The target is a thymidine kinase from a viral metagenome.

Target sequence: MSLELIIGPMFAGKTSALQSIIRRHEALGMKCAVYKPMSDTRYGKDFYMYSHDQSKVSALPVKYLTTHQEYEPYTISKLIVIEEGQFFDDLHEFVLKAVERDGKHVVVAGLDGDYFRKPFGQILQLIPLADRVTKLTSLCKACGDGTIGLFSFRTNKSKETVEVGGSEAYIPLCRKHYITYSESLDRDEPLPTRQETLADLPTMSLPWQTRLDTCQT

Starting minibinder sequence: QEMSPKEKLERFLDLHYNFKKNGGTKEDINELKSLKKKIIKYLKENGYEYQVMERLMKQRIRSLEKQ

Here is the predicted structure of the unmutated complex.
Amino acid sequence: MSLELIIGPMFAGKTSALQSIIRRHEALGMKCAVYKPMSDTRYGKDFYMYSHDQSKVSALPVKYLTTHQEYEPYTISKLIVIEEGQFFDDLHEFVLKAVERDGKHVVVAGLDGDYFRKPFGQILQLIPLADRVTKLTSLCKACGDGTIGLFSFRTNKSKETVEVGGSEAYIPLCRKHYITYSESLDRDEPLPTRQETLADLPTMSLPWQTRLDTCQT
Amino acid sequence: QEMSPKEKLERFLDLHYNFKKNGGTKEDINELKSLKKKIIKYLKENGYEYQVMERLMKQRIRSLEKQ
Repeated sequence: MSLELIIGPMFAGKTSALQSIIRRHEALGMKCAVYKPMSDTRYGKDFYMYSHDQSKVSALPVKYLTTHQEYEPYTISKLIVIEEGQFFDDLHEFVLKAVERDGKHVVVAGLDGDYFRKPFGQILQLIPLADRVTKLTSLCKACGDGTIGLFSFRTNKSKETVEVGGSEAYIPLCRKHYITYSESLDRDEPLPTRQETLADLPTMSLPWQTRLDTCQT
Repeated sequence: QEMSPKEKLERFLDLHYNFKKNGGTKEDINELKSLKKKIIKYLKENGYEYQVMERLMKQRIRSLEKQ
């Protein structure tokens, strides 16, 4: 029985870290159950995932975690993985039972802070229960030179906490650029841009537009 | 006003969760069965596979009926 947390901003590699853990456990013949939130995307994709053999999908889209603790694949699995844990209102209750009553190994990935850098969902509540906490970092898009990106910055004025699958809704920023971009957004000014730099970094704009299942989007 | 298929699924999941946690009525069971029927009809009519979804929804309803 154990709890591991993998936290950090968007684009920090949390999905790749989860996949590595899952593959190592599956190589030992261990059954794994993977859960993710239902997205607010078009319903056809979510229905497709629900309508297929759940053993053939990498992650099950669910709304509530605790209602799955009585059913496969949870009951037969030794490893339980939760993607985007910040979106589950029953995360703490689920994890406590899974680890301490059901003897599971649980790995939770998610955003520790929202786009205002406030606590996001129940993620931080899990830290006192965790055997291990790993905080990952990304790369600052505004610097564009390998500087560490610490924070998820929302590029529009939407009041939503996170927009899954948004093309350019969120970018990773270092502390300096987070502050300056936030000040520009508060004043209704154009974001500070380096168009020559953006023109020199075409690959930075593509991965976010083509991925719906990145670790934290 | 008719809910979309996604809204029906979300309503099903909300009603099941609340019933599991707080208990419920026979009317709640009947609503769950109605939502299941409509969702499965939608999947059939649009060429989606529906057998896994139908089995899962039946299992969830039966679990509540035993409660």

All structures and effects on binding described here are predicted by computation, and none is measured experimentally.

## Variant 1

With Ile39Trp, the design is expected to be a weaker binder than its parent, the starting sequence. Ile39, in binder helix 2, rests against target Phe47, whereas the variant has no reliable placement on the target. The indole may be too bulky here, and isoleucine stays.

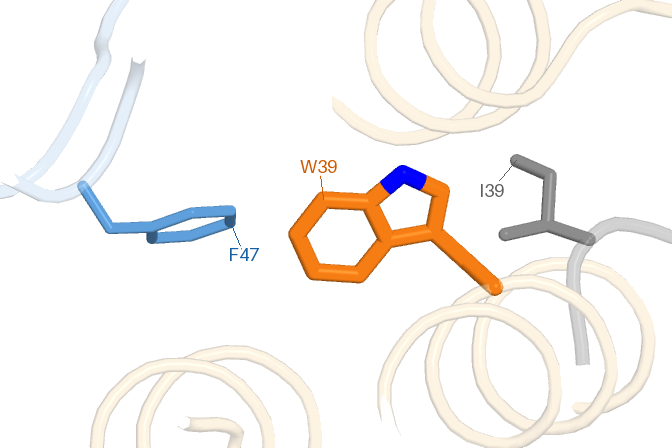
Ile39Trp beside target Phe47, with the old side chain in gray, the new one in orange and the target residue in blue. Only one of the repeated predictions is pictured each time, with dashes for its possible hydrogen bonds; the description keeps to bonds found in a majority of the models.

## Variant 2

Met57Leu, in helix 3, is predicted to be helpful, and this variant becomes the parent. Neither side chain touches the target consistently, so the effect is probably indirect. The binder repositions: its Arg55 gains a salt bridge to target Glu72, its Leu13 moves from target Met38 to Val62, and its Lys21 loses a salt bridge to target Glu93.

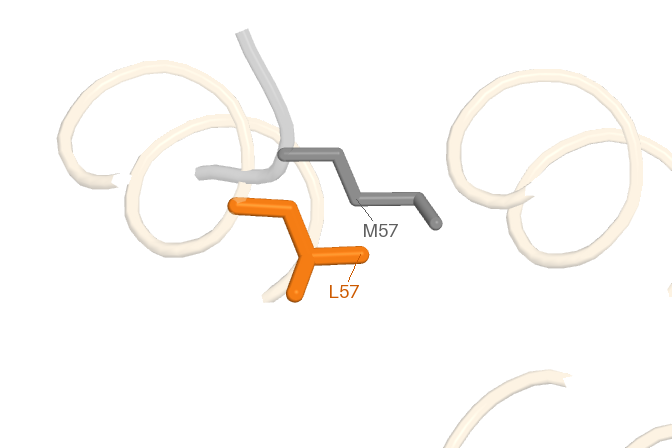
Met57Leu, with no target residue near enough to be drawn.

## Variant 3

Ile39Arg and Leu43Ile, both in helix 2, are together predicted to be very harmful and are dropped. In the parent, Ile39 no longer has a stable target contact, while Leu43 touches target Phe47. The variant yields no dependable complex, leaving the effects of added charge and altered branching unresolved.

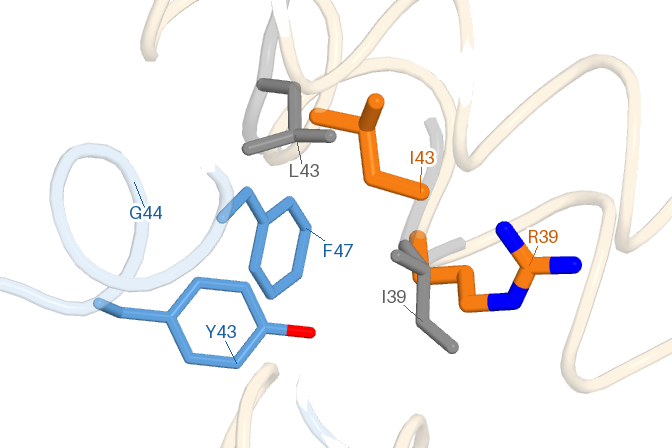
Leu43Ile and Ile39Arg, laid onto the parent's pose, with target Tyr43, Gly44 and Phe47.

## Variant 4

Arg55Asn is expected to give a much weaker binder. The parent's arginine, in helix 3, forms a salt bridge with target Glu72, and the variant's binding mode is uncertain. Short, neutral asparagine presumably cannot replace that charge pair, and arginine is retained.

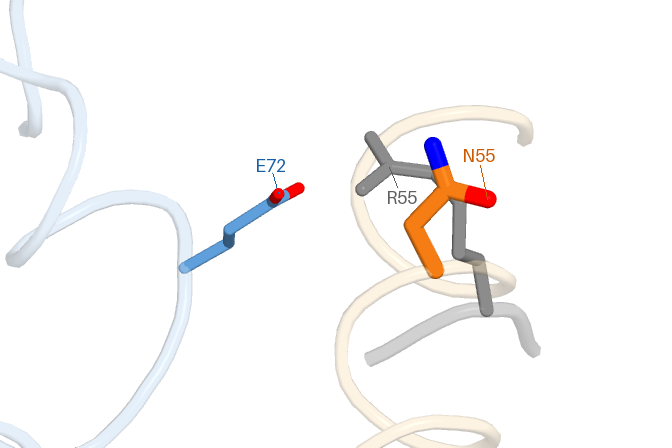
Arg55Asn with target Glu72.

## Variant 5

In helix 1, Lys6Met is predicted to be harmful and is not kept. Binder Lys6 lies along target Met38, Ser39 and Asp40, but the variant cannot be placed with confidence. Methionine has similar length and no charge, which may suit this partly polar, acidic stretch less well.

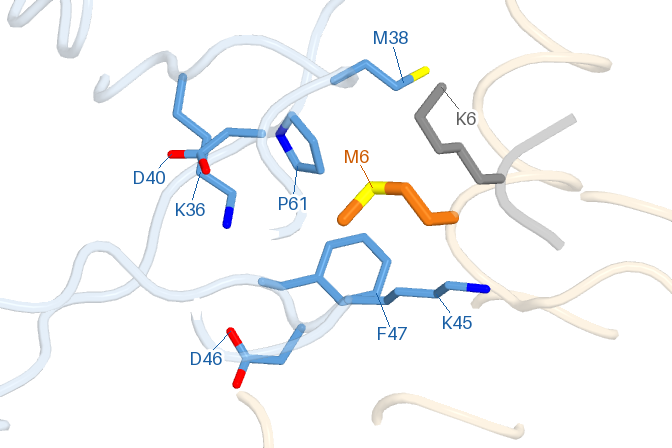
Lys6Met with target residues including Met38, Asp40, Asp46 and Phe47.

## Variant 6

Leu13Tyr with Ser34Asp is expected to make a stronger binder, and both changes enter the parent. Leu13, in binder helix 1, touches only target Val62. Tyrosine also reaches target Met38, Pro61, Lys63, Tyr64 and His68, and hydrogen-bonds to the Pro61 backbone. Binder position 34, in helix 2, has no lasting target contact before or after. The broad ring and its hydroxyl are the likelier source of the gain, although the changes are not tested separately.

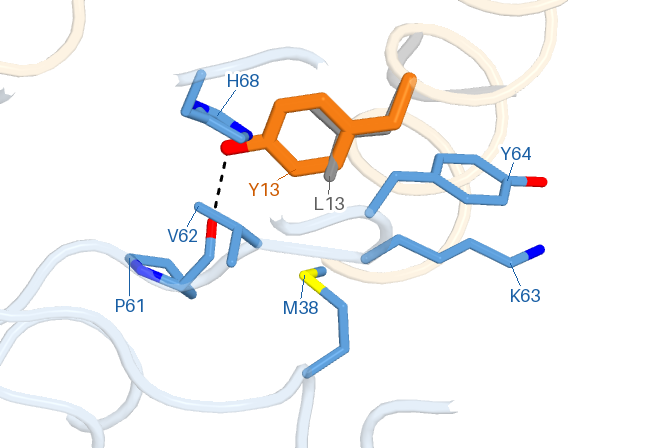
Leu13Tyr with target Met38, Pro61, Val62, Lys63, Tyr64 and His68.

## Variant 7

Combining Tyr13Ala and Leu56Val is predicted to be strongly harmful, so the parent stands. Of the tyrosine's partners, alanine keeps only target Tyr64, and the binder shifts. Binder position 56, in helix 3, meets target Leu60 with either side chain. This points toward the lost ring and backbone hydrogen bond, without excluding a cost from valine.

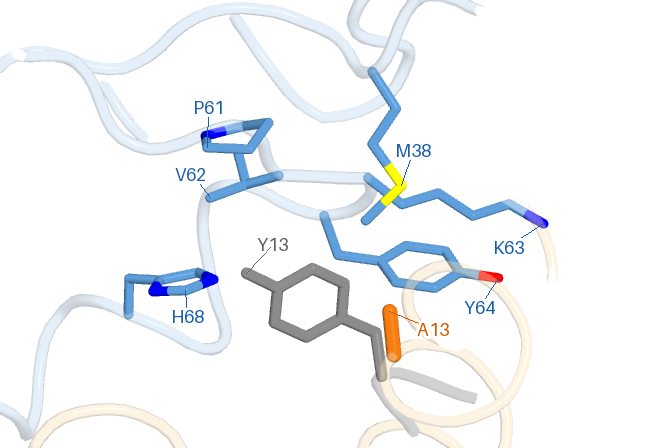
Tyr13Ala with target Met38, Pro61, Val62, Lys63, Tyr64 and His68.

## Variant 8

The Tyr13Ile variant is expected to be a far weaker binder and is discarded. In an altered pose, isoleucine contacts target Met38, Tyr50, Lys63 and Tyr64, but loses Val62, His68 and the hydrogen bond to Pro61. Binder Lys6 and Leu9 also leave target Met38. A branched hydrophobic group apparently cannot stand in for the flat, hydrogen-bonding ring.

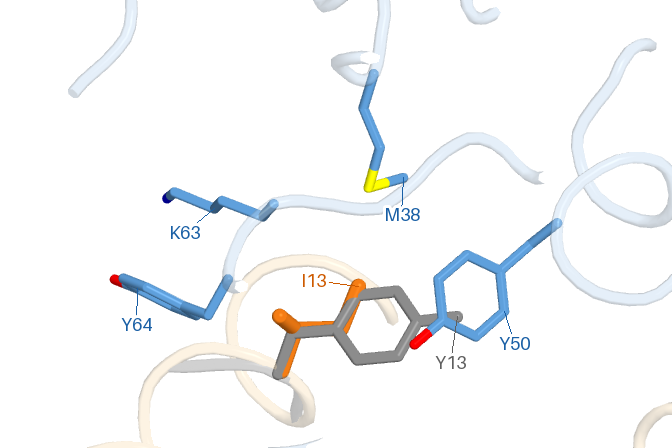
Tyr13Ile, with the parent laid onto the new pose, beside target Met38, Tyr50, Lys63 and Tyr64.

## Variant 9

Tyr13Met and Lys20Arg, both in helix 1, are predicted to be very harmful as a pair, and neither is kept. Methionine retains only the contact with target His68. Arginine preserves the salt bridge to target Glu70 and adds contact with Thr67, so removal of the tyrosine is the more plausible cause.

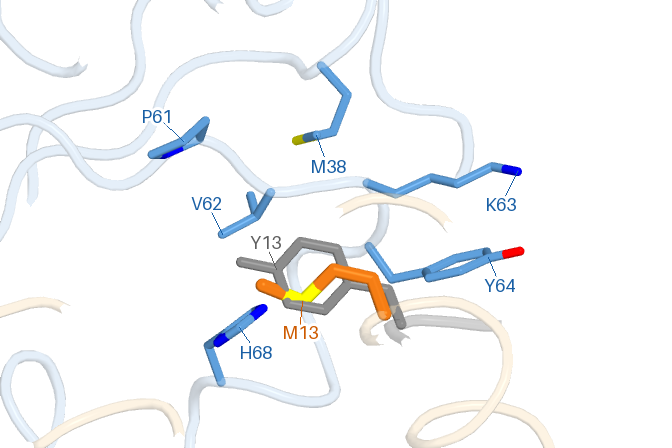
Tyr13Met with target Met38, Pro61, Val62, Lys63, Tyr64 and His68.

## Variant 10

Glu10Asp with Leu43Ala is predicted to be harmless but no improvement, leaving the parent unchanged. In binder helix 1, aspartate keeps the contact with target Met38 and adds a salt bridge to Lys63, while the alanine in helix 2 loses target Phe47. Either both effects are small or they cancel.

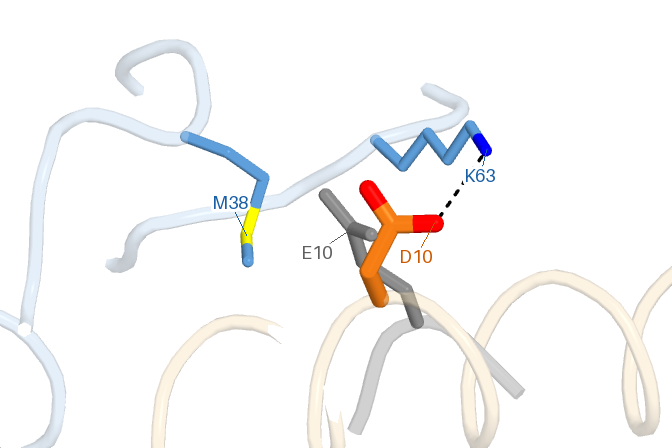
Glu10Asp with target Met38 and Lys63.

## Variant 11

The Leu43Thr variant is expected to bind about as well as the parent and is not adopted. Threonine exchanges leucine's contact with target Phe47 for one with target Tyr48. Tolerance of this smaller, polar residue suggests that binder Leu43 contributes little that is irreplaceable.

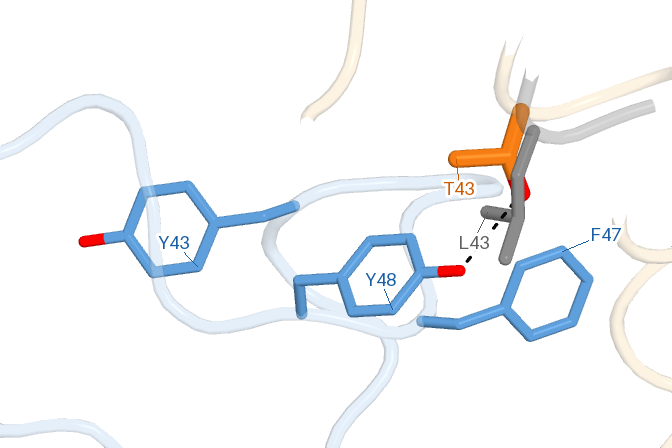
Leu43Thr with target Tyr43, Phe47 and Tyr48.

## Variant 12

With His16Tyr and Leu43Val, a much weaker binder is expected, and both are set aside. His16, in binder helix 1, lies against target Tyr71 and hydrogen-bonds to it, and binder Leu43 touches target Phe47. No trustworthy placement emerges for the variant. Since position 43 accepts threonine, which resembles valine in shape, the larger ring at position 16 is the likelier problem.

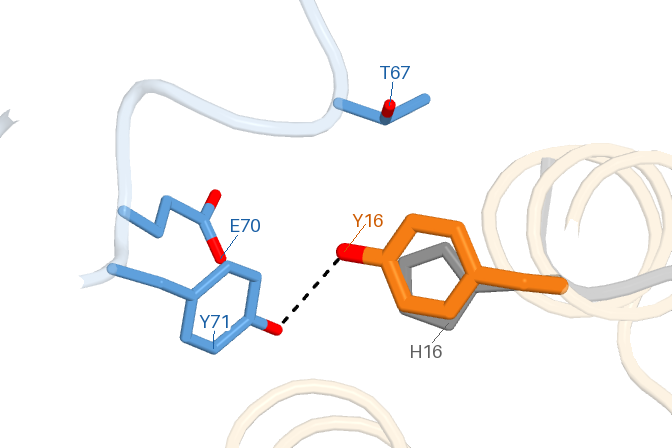
His16Tyr with target Thr67, Glu70 and Tyr71.

## Variant 13

Glu10Phe plus Arg55His is predicted to be highly harmful and is rejected. The parent's Glu10 touches target Met38 and its Arg55 pairs with target Glu72, whereas the variant has no well-defined interface. Loss of that salt bridge would agree with Arg55Asn, though the bulky phenylalanine may also contribute.

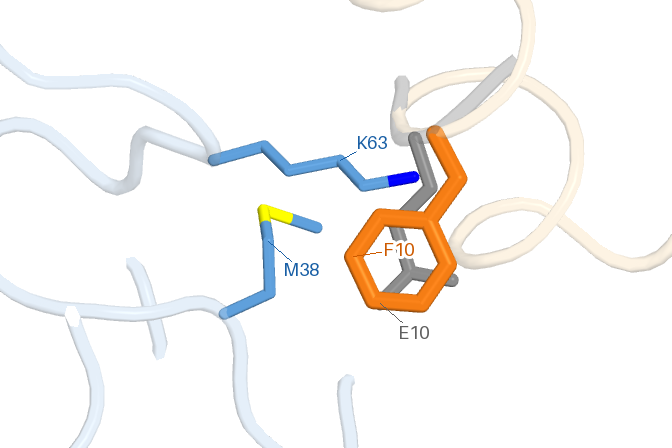
Glu10Phe with target Met38 and Lys63.

## Variant 14

Met53Phe, in helix 3, is expected to produce a much stronger binder and is carried forward. Methionine contacts target Phe47 and Pro61, while phenylalanine sits against Phe47 and Leu60. Further along the helix, binder Leu56 gains target Glu72 and Pro73, and binder Gln59 also reaches Glu72. The rigid aromatic ring probably fills this hydrophobic patch better and helps seat the helix.

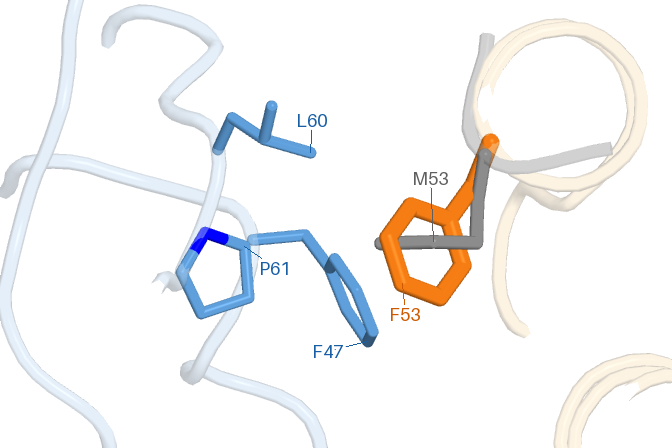
Met53Phe with target Phe47, Leu60 and Pro61.

## Variant 15

Tyr42Trp, in helix 2, is predicted to be neutral, and the parent keeps tyrosine. Neither ring engages the target persistently, which may explain why the extra bulk matters little.

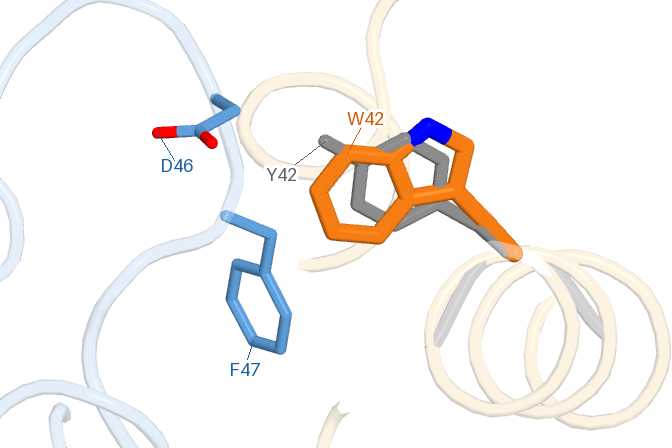
Tyr42Trp, with the parent laid onto the new pose, near target Asp46 and Phe47.

## Variant 16

Together, Tyr13Phe and Phe53Tyr are predicted to be very harmful, and the variant is dropped. Without the hydroxyl, binder residue 13 loses its hydrogen bond to target Pro61 and touches only Met38, Leu60 and His68. The binder moves, and its Asp14 parts from target Lys63 and Tyr64. Binder Tyr53 keeps target Phe47 and Leu60 and adds a hydrogen bond to the Ala59 backbone. These contacts implicate Tyr13Phe, although that change is not isolated.

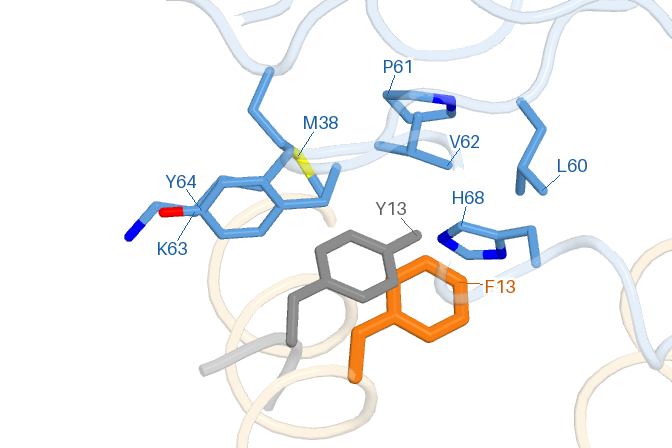
Tyr13Phe with target residues including Met38, Leu60, Pro61 and His68.

## Variant 17

A design carrying Lys6Arg and Leu56Arg is expected to be a far weaker binder, so the parent remains. There, Lys6 touches target Met38, and binder Leu56 nestles among target Leu60, Glu72 and Pro73. A long, charged side chain may fit this partly nonpolar site poorly, but the variant's pose is too uncertain to assign the loss to either change.

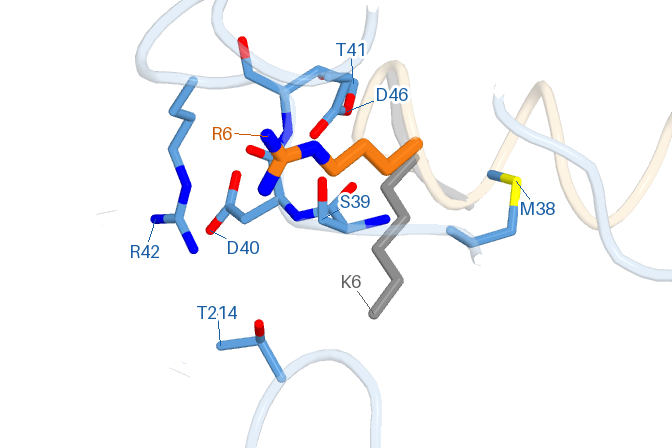
Lys6Arg, laid onto the parent's pose, with target residues including Met38, Asp40, Thr41 and Asp46.

## Variant 18

Phe53Tyr and Arg60Met, both in helix 3, are jointly predicted to be helpful and are kept. Tyrosine retains target Phe47 and Leu60, adds Pro61 and hydrogen-bonds to the Ala59 backbone. Methionine stays against target Tyr71 but gives up arginine's hydrogen bonds to His68 and the Glu72 backbone. Elsewhere, binder Glu10 gains a salt bridge to target Lys63, while binder Asp14 loses its hydrogen bond to target Tyr64. Neither change can be credited alone, but Tyr53 appears acceptable in a binder that keeps Tyr13.

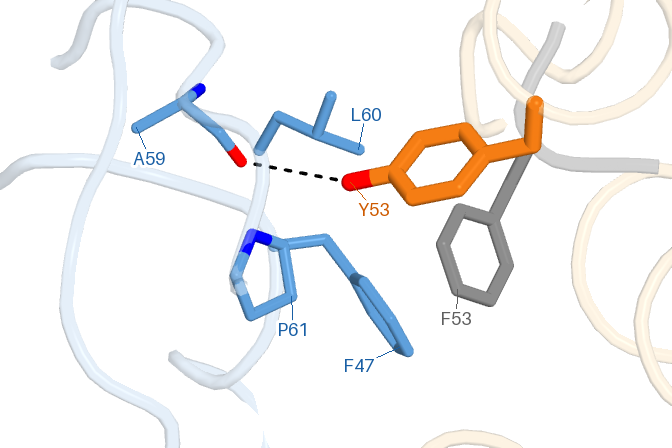
Phe53Tyr with target Phe47, Ala59, Leu60 and Pro61.

## Final design

Variant 18 is the best design overall and is expected to be a much stronger binder than the start. Relative to that sequence, it carries Leu13Tyr, Ser34Asp, Met53Tyr, Met57Leu and Arg60Met.

Final sequence: QEMSPKEKLERFYDLHYNFKKNGGTKEDINELKDLKKKIIKYLKENGYEYQVYERLLKQMIRSLEKQ

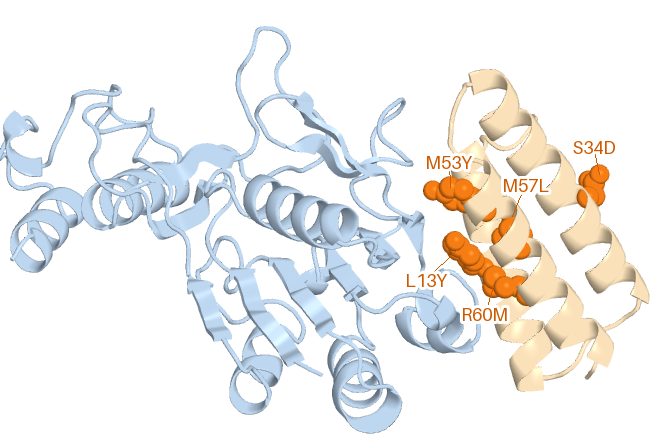
The final complex, with the target in pale blue, the binder in pale orange and side chains that differ from the start as orange spheres.

The predictions favor two aromatic anchors on the binder. Position 13 calls for tyrosine, whose ring spans the target surface around Met38, Val62 and His68 while its hydroxyl meets the Pro61 backbone. Binder position 53 favors phenylalanine, or tyrosine alongside Met60, against target Phe47 and Leu60. Around these anchors, the predictions support keeping binder Arg55 opposite target Glu72, binder Lys6 beside target Met38, and leucine at binder position 57. Paired changes argue more tentatively for keeping binder His16 against target Tyr71 and binder Leu56 against target Leu60.

Helix 2 tolerates some variation at positions 42 and 43, without predicted gain. The changes to avoid are those that remove the ring or hydroxyl of Tyr13, neutralize Lys6 or Arg55, or place tryptophan at binder position 39.